A binder for this site on CyaY, an iron-sulfur cluster assembly protein from Myxococcia, has to cover an exposed β-sheet where nonpolar side chains lie among polar and charged ones. Burying the former is favorable, but the latter need new partners when they lose their water.

The target sequence: MAASKYRERARQTMTAIVSAFDDVDADDVDVEEAGDVIHLRFRGGSRCVINTQSPVEQIWLAGEGRGWHFSYDETHGKWVSDKDSDEELFAVIARITKNAVSIDLTF

The starting binder, a helical miniprotein of 74 residues: SERERRLREAIIRVRDVLNSGRPSPEEIRRVFRELLRAQRPVGKPEEIHPFLEFARGFSEEVARVALAGVREVL

The two are predicted to dock like this:
Amino acid sequence: MAASKYRERARQTMTAIVSAFDDVDADDVDVEEAGDVIHLRFRGGSRCVINTQSPVEQIWLAGEGRGWHFSYDETHGKWVSDKDSDEELFAVIARITKNAVSIDLTF
Amino acid sequence: SERERRLREAIIRVRDVLNSGRPSPEEIRRVFRELLRAQRPVGKPEEIHPFLEFARGFSEEVARVALAGVREVL
């Protein structure tokens, strides 16, 4: 069913995001997950917030004074921004993290 | 259901305002006020928390304006 596919896929995606920080020092990036929200606090004071939005079947990301709204692209198997299909969710998180604390993430 | 439809529409308006490059404080306040109204009378207050956290991810100013909109319903 479409709704359960989104929910399972979004859950897996949020788990992958948290897991990408498993080896990152908490002093560099403090990761907090509560409900459907991941809050990243970077050394230096900036933050990134990622959350699911089931009613519109998206994942939303706010960081660097901007917002992204990602929908799952079934053809390419990735979450792509509604404003720019070249922007993919994990790549945006990796870029924000690199800009904030100079850490290279892999997913 | 009609309630689910109204909630989805309110969420879409939040998305569209935040997607518009330069949302005015008044627009931000309005869409968060309307979002809380769409979540009530049945929704729990904590259902607004993820949206307020998202606004804080933009900036503290956006979050402050969003919260002001929520408080207009209380």

All structures and outcomes here are computed predictions, with no experiment behind them. Each variant is built from and compared with the template, the best design so far, and its substitutions are kept only if it takes over that role.

## Variant 1: R15L+E53I

The R15L+E53I variant is thought to be far less able to bind the target. In the template, binder Arg15 on helix 1 hydrogen-bonds to target Gln58 and lies against Trp60 and His69, while binder Glu53 on helix 3 hydrogen-bonds to target His39. Neither nonpolar replacement can form such bonds, and no reliable complex emerges. Either substitution could be responsible.

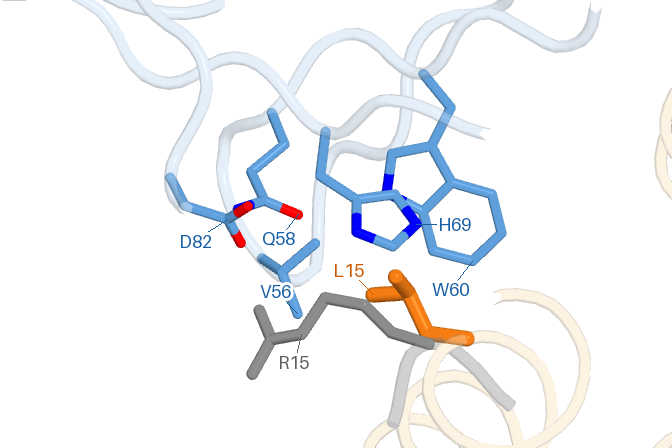
R15L, with the old side chain gray, the new one orange, and target residues including Gln58, Trp60 and His69 blue. Dashes in these pictures mark polar contacts in a single prediction; the text follows the consensus of the predictions, so the two can differ.

## Variant 2: Q39L

Q39L is expected to improve binding. Neither residue at this helix 2 position keeps contact with the target, so the gain may be indirect, perhaps from leucine stabilizing the helical bundle. This variant becomes the template.

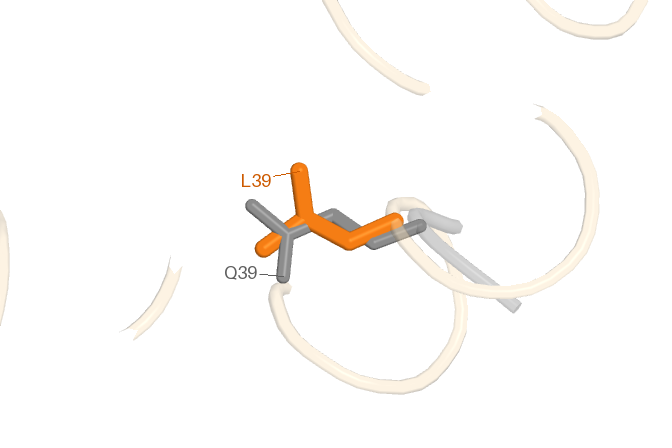
Q39L, with no target residue close enough to show.

## Variant 3: P41A

Per the model, P41A probably does not alter affinity for the target. Alanine usually suits a helix better than proline, but neither engages the target from this spot on helix 2. The template keeps Pro41.

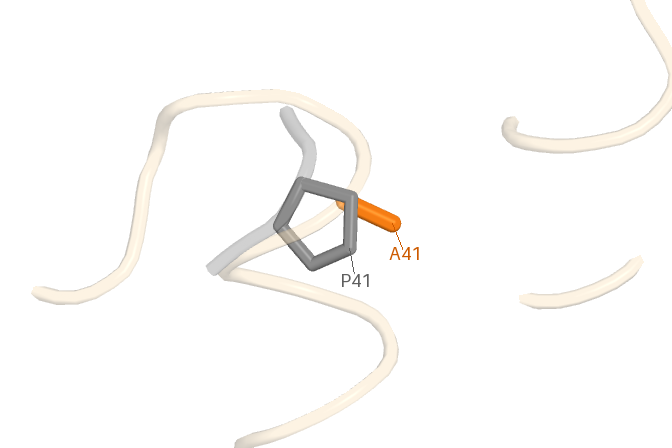
P41A, with no target residue nearby.

## Variant 4: F58N

F58N appears detrimental to predicted binding. Binder Phe58 on helix 3 covers target Ala62, Arg66 and Gly67, whereas asparagine only grazes Gly65 through Gly67. The small alanine and glycines probably leave a flat patch that suits a ring. Other contacts shift too: the salt bridge to target Arg47 passes from binder Glu60 to Glu53.

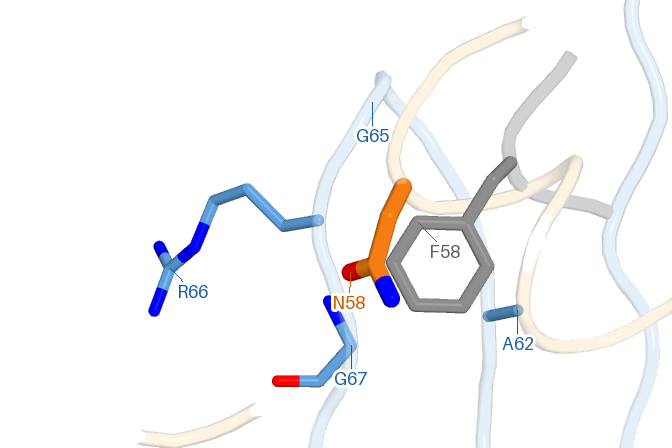
F58N beside target Ala62, Gly65, Arg66 and Gly67.

## Variant 5: P41A+F51N

Under P41A+F51N, predicted affinity goes up sharply. Binder Phe51 on helix 3 rests on target Gln53 and Trp60; asparagine instead hydrogen-bonds to Gln53. Binder Leu7 now reaches target Pro55, Glu53 meets target Val37, and Arg15 forms a salt bridge with target Asp82, although Ile12 leaves target Val56.

Ala41 has no lasting target contact and is neutral alone, so the likely source is F51N giving the glutamine a polar partner, though the two substitutions may cooperate. Both enter the template.

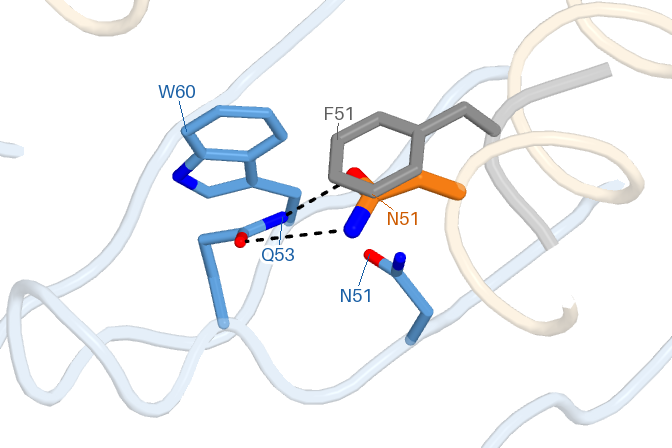
F51N beside target Asn51, Gln53 and Trp60.

## Variant 6: R15I+N51K

The R15I+N51K variant is thought to be much less able to bind, and has no convincing docked arrangement. Isoleucine cannot reproduce binder Arg15's links to target Gln58 and Asp82, and lysine may be too long to replace binder Asn51 against target Gln53. Their effects cannot be separated.

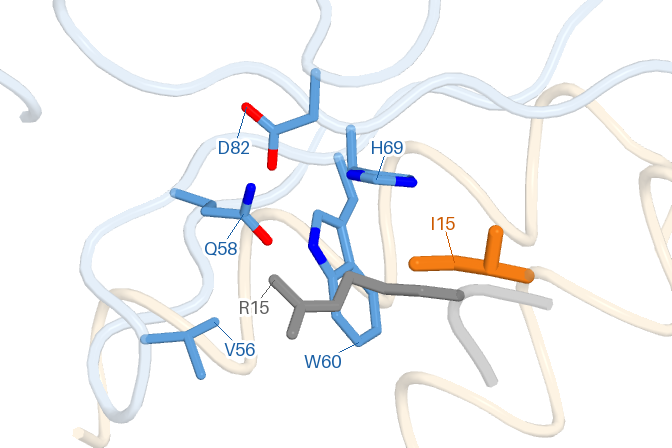
R15I overlaid on the template's pose, near target Gln58, Trp60, His69 and Asp82.

## Variant 7: A63K

A63K is expected to weaken binding greatly, leaving the binder's placement uncertain. Ala63 on helix 4 has no persistent target contact to lose. A long, charged side chain may simply not fit in the space alanine occupies.

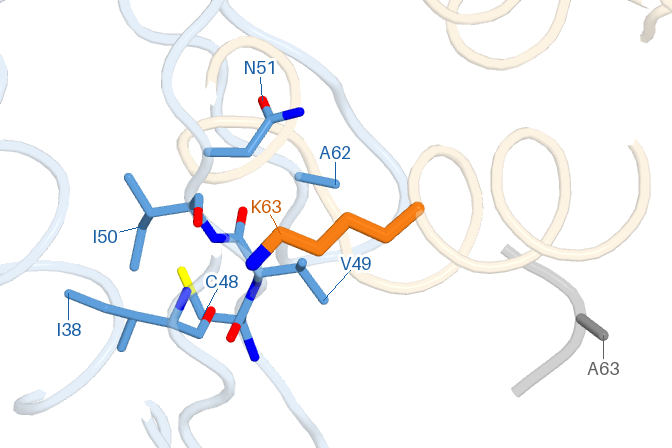
A63K overlaid on the template's pose, near target Val49, Ile50 and Ala62.

## Variant 8: F32Y+K44Y

Per the model, F32Y+K44Y probably lowers affinity severely, and no dependable complex forms. Binder Phe32 on helix 2 and Lys44 in a loop both lack regular target partners, so contacts neither explain the loss nor assign it to one substitution.

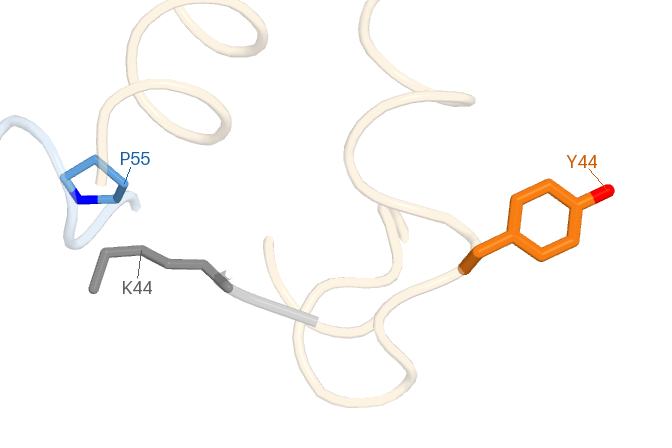
K44Y overlaid on the template's pose, near target Pro55.

## Variant 9: V65Q

V65Q appears highly detrimental to predicted binding. Neither valine nor glutamine holds a target contact from this helix 4 position. One possibility is that the polar amide disturbs packing among the binder's helices.

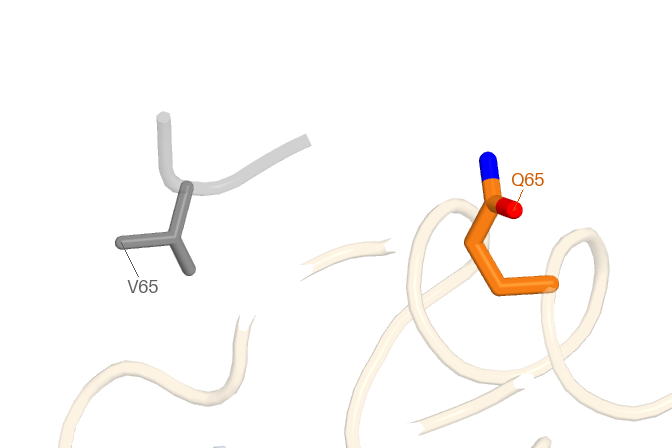
V65Q, with the template overlaid on the new pose and no target residue nearby.

## Variant 10: F54I+V65Q

Under F54I+V65Q, computed affinity goes down steeply, with no clear binding mode. Binder Phe54 on helix 3 lies across target Trp60, Leu61 and Ala62, which isoleucine may cover poorly. However, V65Q alone is already very damaging, so this says little about F54I.

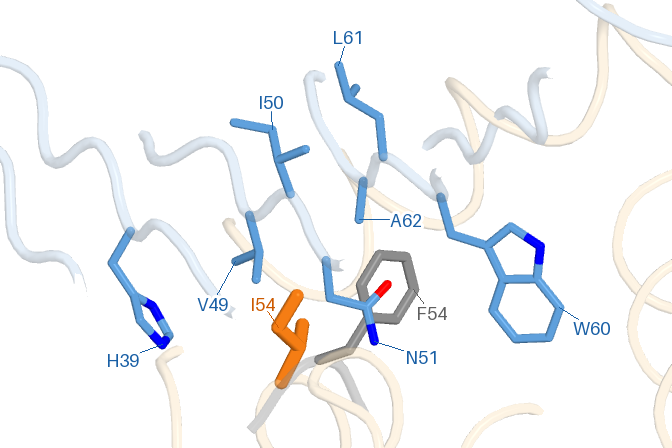
F54I overlaid on the template's pose, near target Trp60, Leu61 and Ala62.

## Variant 11: E53I

The E53I variant is thought to be far less able to bind and cannot be placed reliably. Binder Glu53 both touches target Val37 and hydrogen-bonds to His39. Isoleucine offers only nonpolar contact, suggesting that the polar link matters. This substitution could account for variant 1 by itself, leaving the cost of R15L unknown.

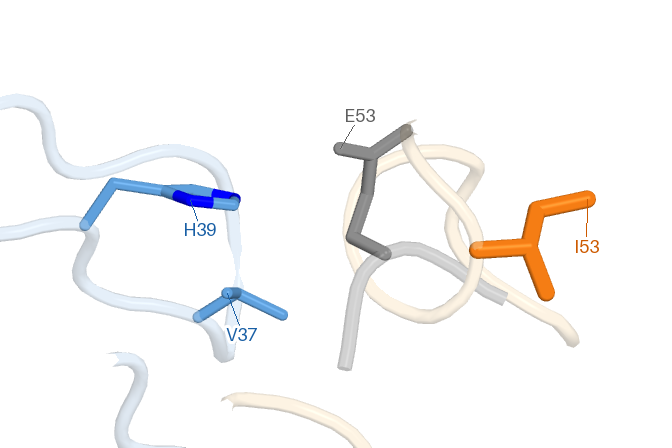
E53I overlaid on the template's pose, near target Val37 and His39.

## Variant 12: I11L

I11L is expected to weaken binding drastically. Binder Ile11 on helix 1 nestles against target Pro55, Val56 and Trp60, but leucine yields no trustworthy complex. Since the two are isomers, this patch probably selects for branching as well as hydrophobicity.

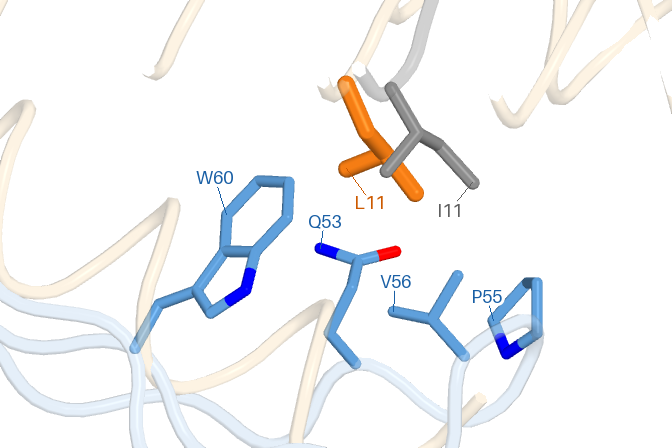
I11L overlaid on the template's pose, near target Pro55, Val56 and Trp60.

## Variant 13: E61R

Per the model, E61R probably lowers affinity by a wide margin, and the docking becomes uncertain. Binder Glu61 on helix 4 has no stable target partner. Charge reversal or added bulk might interfere, but the contacts give no answer.

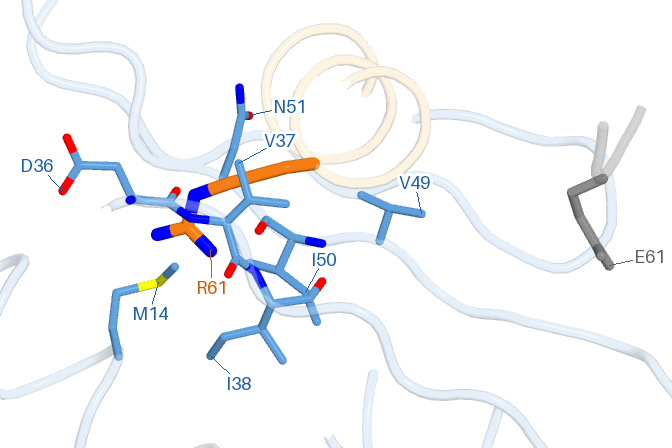
E61R overlaid on the template's pose, near target Asp36, Val37 and Ile38.

## Variant 14: F54L

F54L appears detrimental to modelled binding. Leucine retains target Trp60, Leu61 and Ala62 and adds target Val49 and Asn51, but binder Pro50 and Glu53 both lose target Val37. The flat ring may seat helix 3 better, even though leucine reaches additional neighbors.

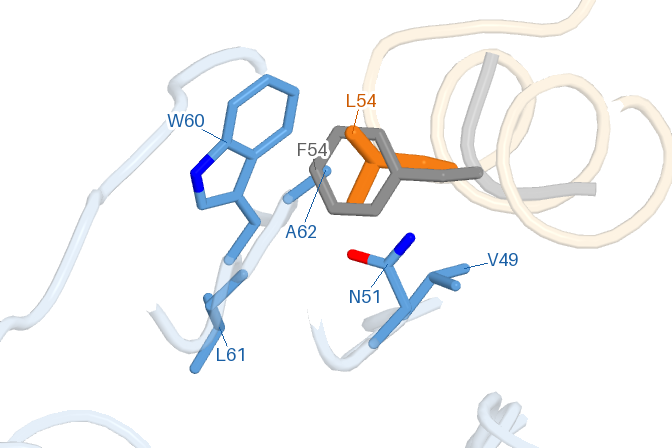
F54L among target Val49, Asn51, Trp60, Leu61 and Ala62.

## Variant 15: F32L

Under F32L, predicted affinity falls a long way. Neither side chain consistently meets the target, and a new contact between binder Phe58 and target Gly65 does not explain the drop. Phe32 may support the binder's fold, which would also fit variant 8.

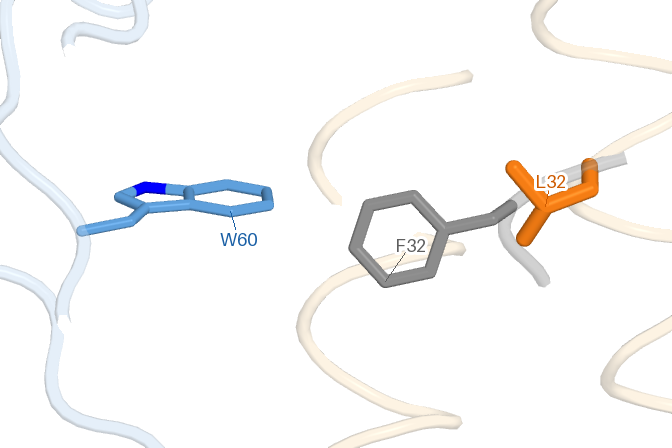
F32L, shown with target Trp60.

## Variant 16: R56E

The R56E variant is thought to be much less able to bind. Binder Arg56 on helix 3 leans on target Arg47 despite their like charges. Glutamate looks complementary, yet gives no well-defined complex. Perhaps the arginines stack usefully, or another acid disrupts binder Glu53 and Glu60 nearby.

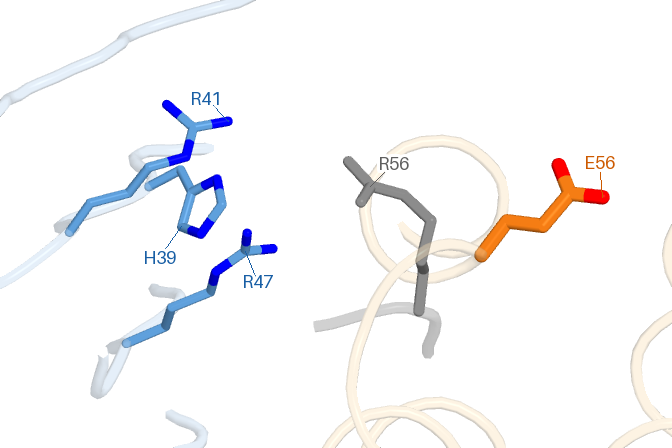
R56E near target His39, Arg41 and Arg47.

## Variant 17: L36A

L36A is expected to improve binding. This helix 2 position has no sustained target contact before or after, so the reason is unclear; a smaller, helix-friendly residue may let the bundle settle differently. L36A joins the template.

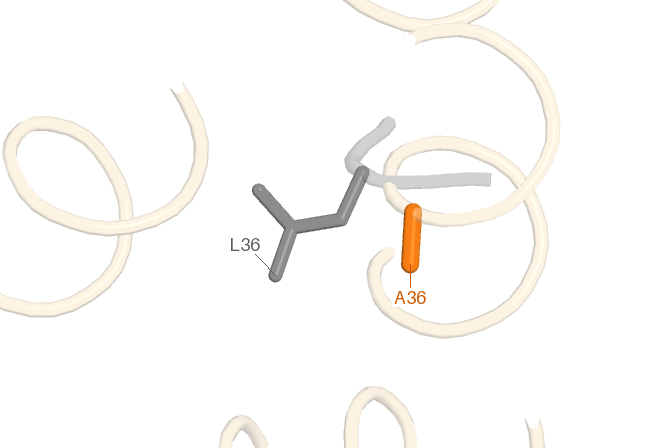
L36A, with no target residue in range.

## Variant 18: G43D

Per the model, G43D probably lowers affinity for the target. Neither residue engages the target from this binder loop. Glycine may allow a backbone turn that aspartate adopts less easily.

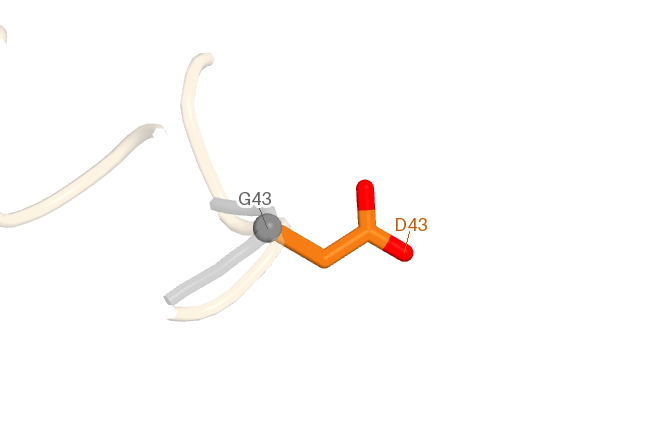
G43D, with no target residue nearby.

## Variant 19: N19G+N51F

N19G+N51F appears strongly detrimental to predicted binding. Binder Asn19 on helix 1 touches target His69 and hydrogen-bonds to Lys83; glycine offers only a backbone bond to Lys83. Binder Phe51 trades the hydrogen bond to target Gln53 for packing against Gln53 and Trp60, and binder Leu7 loses target Pro55. This mirrors variant 5, although N19G may share the cost.

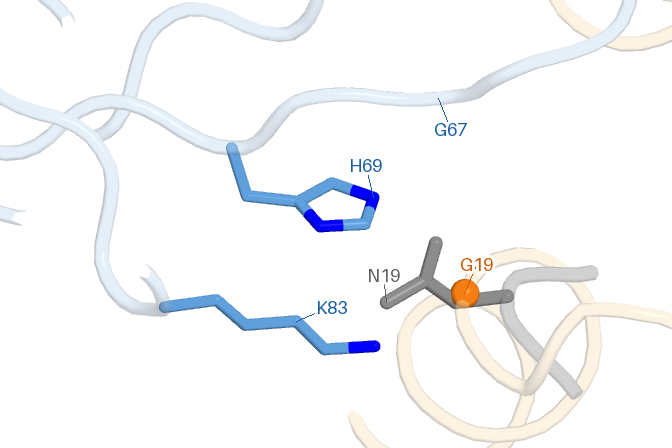
N19G near target Gly67, His69 and Lys83.

## What the target wants

The best design carries L36A+Q39L+P41A+F51N and is predicted to bind far better than the starting binder, with a confidently modelled interface.

Its sequence: SERERRLREAIIRVRDVLNSGRPSPEEIRRVFRELARALRAVGKPEEIHPNLEFARGFSEEVARVALAGVREVL

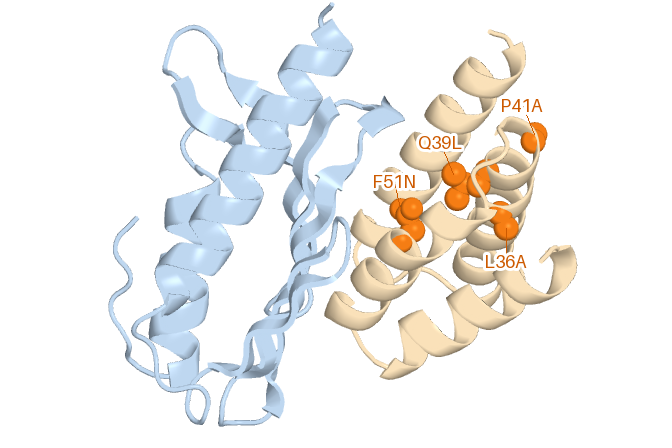
The final complex, with the target pale blue, the binder pale orange and the substituted side chains as orange spheres.

The predictions favor an interface carried by binder helices 1 and 3. Its nonpolar contacts call for particular shapes: β-branched Ile11 against target Pro55, Val56 and Trp60, aromatic Phe54 over target Trp60 through Ala62, and aromatic Phe58 on the patch around target Gly67.

Among the polar positions, they favor a short amide at binder position 51 for target Gln53, Glu53 for target His39, and Arg56 beside target Arg47, which also pairs with binder Glu60. Binder Arg15 and Asn19 hydrogen-bond to target Gln58 and Lys83 respectively and seem worth keeping, though neither is tested alone.

Away from the contacts, the predictions favor Ala36 and Leu39 and keeping Phe32, Gly43, Glu61, Ala63 and Val65 in the binder. They argue against shrinking the rings at 54 and 58, replacing hydrogen-bonding residues with nonpolar ones, and assuming that a conservative swap or an obvious charge match is safe.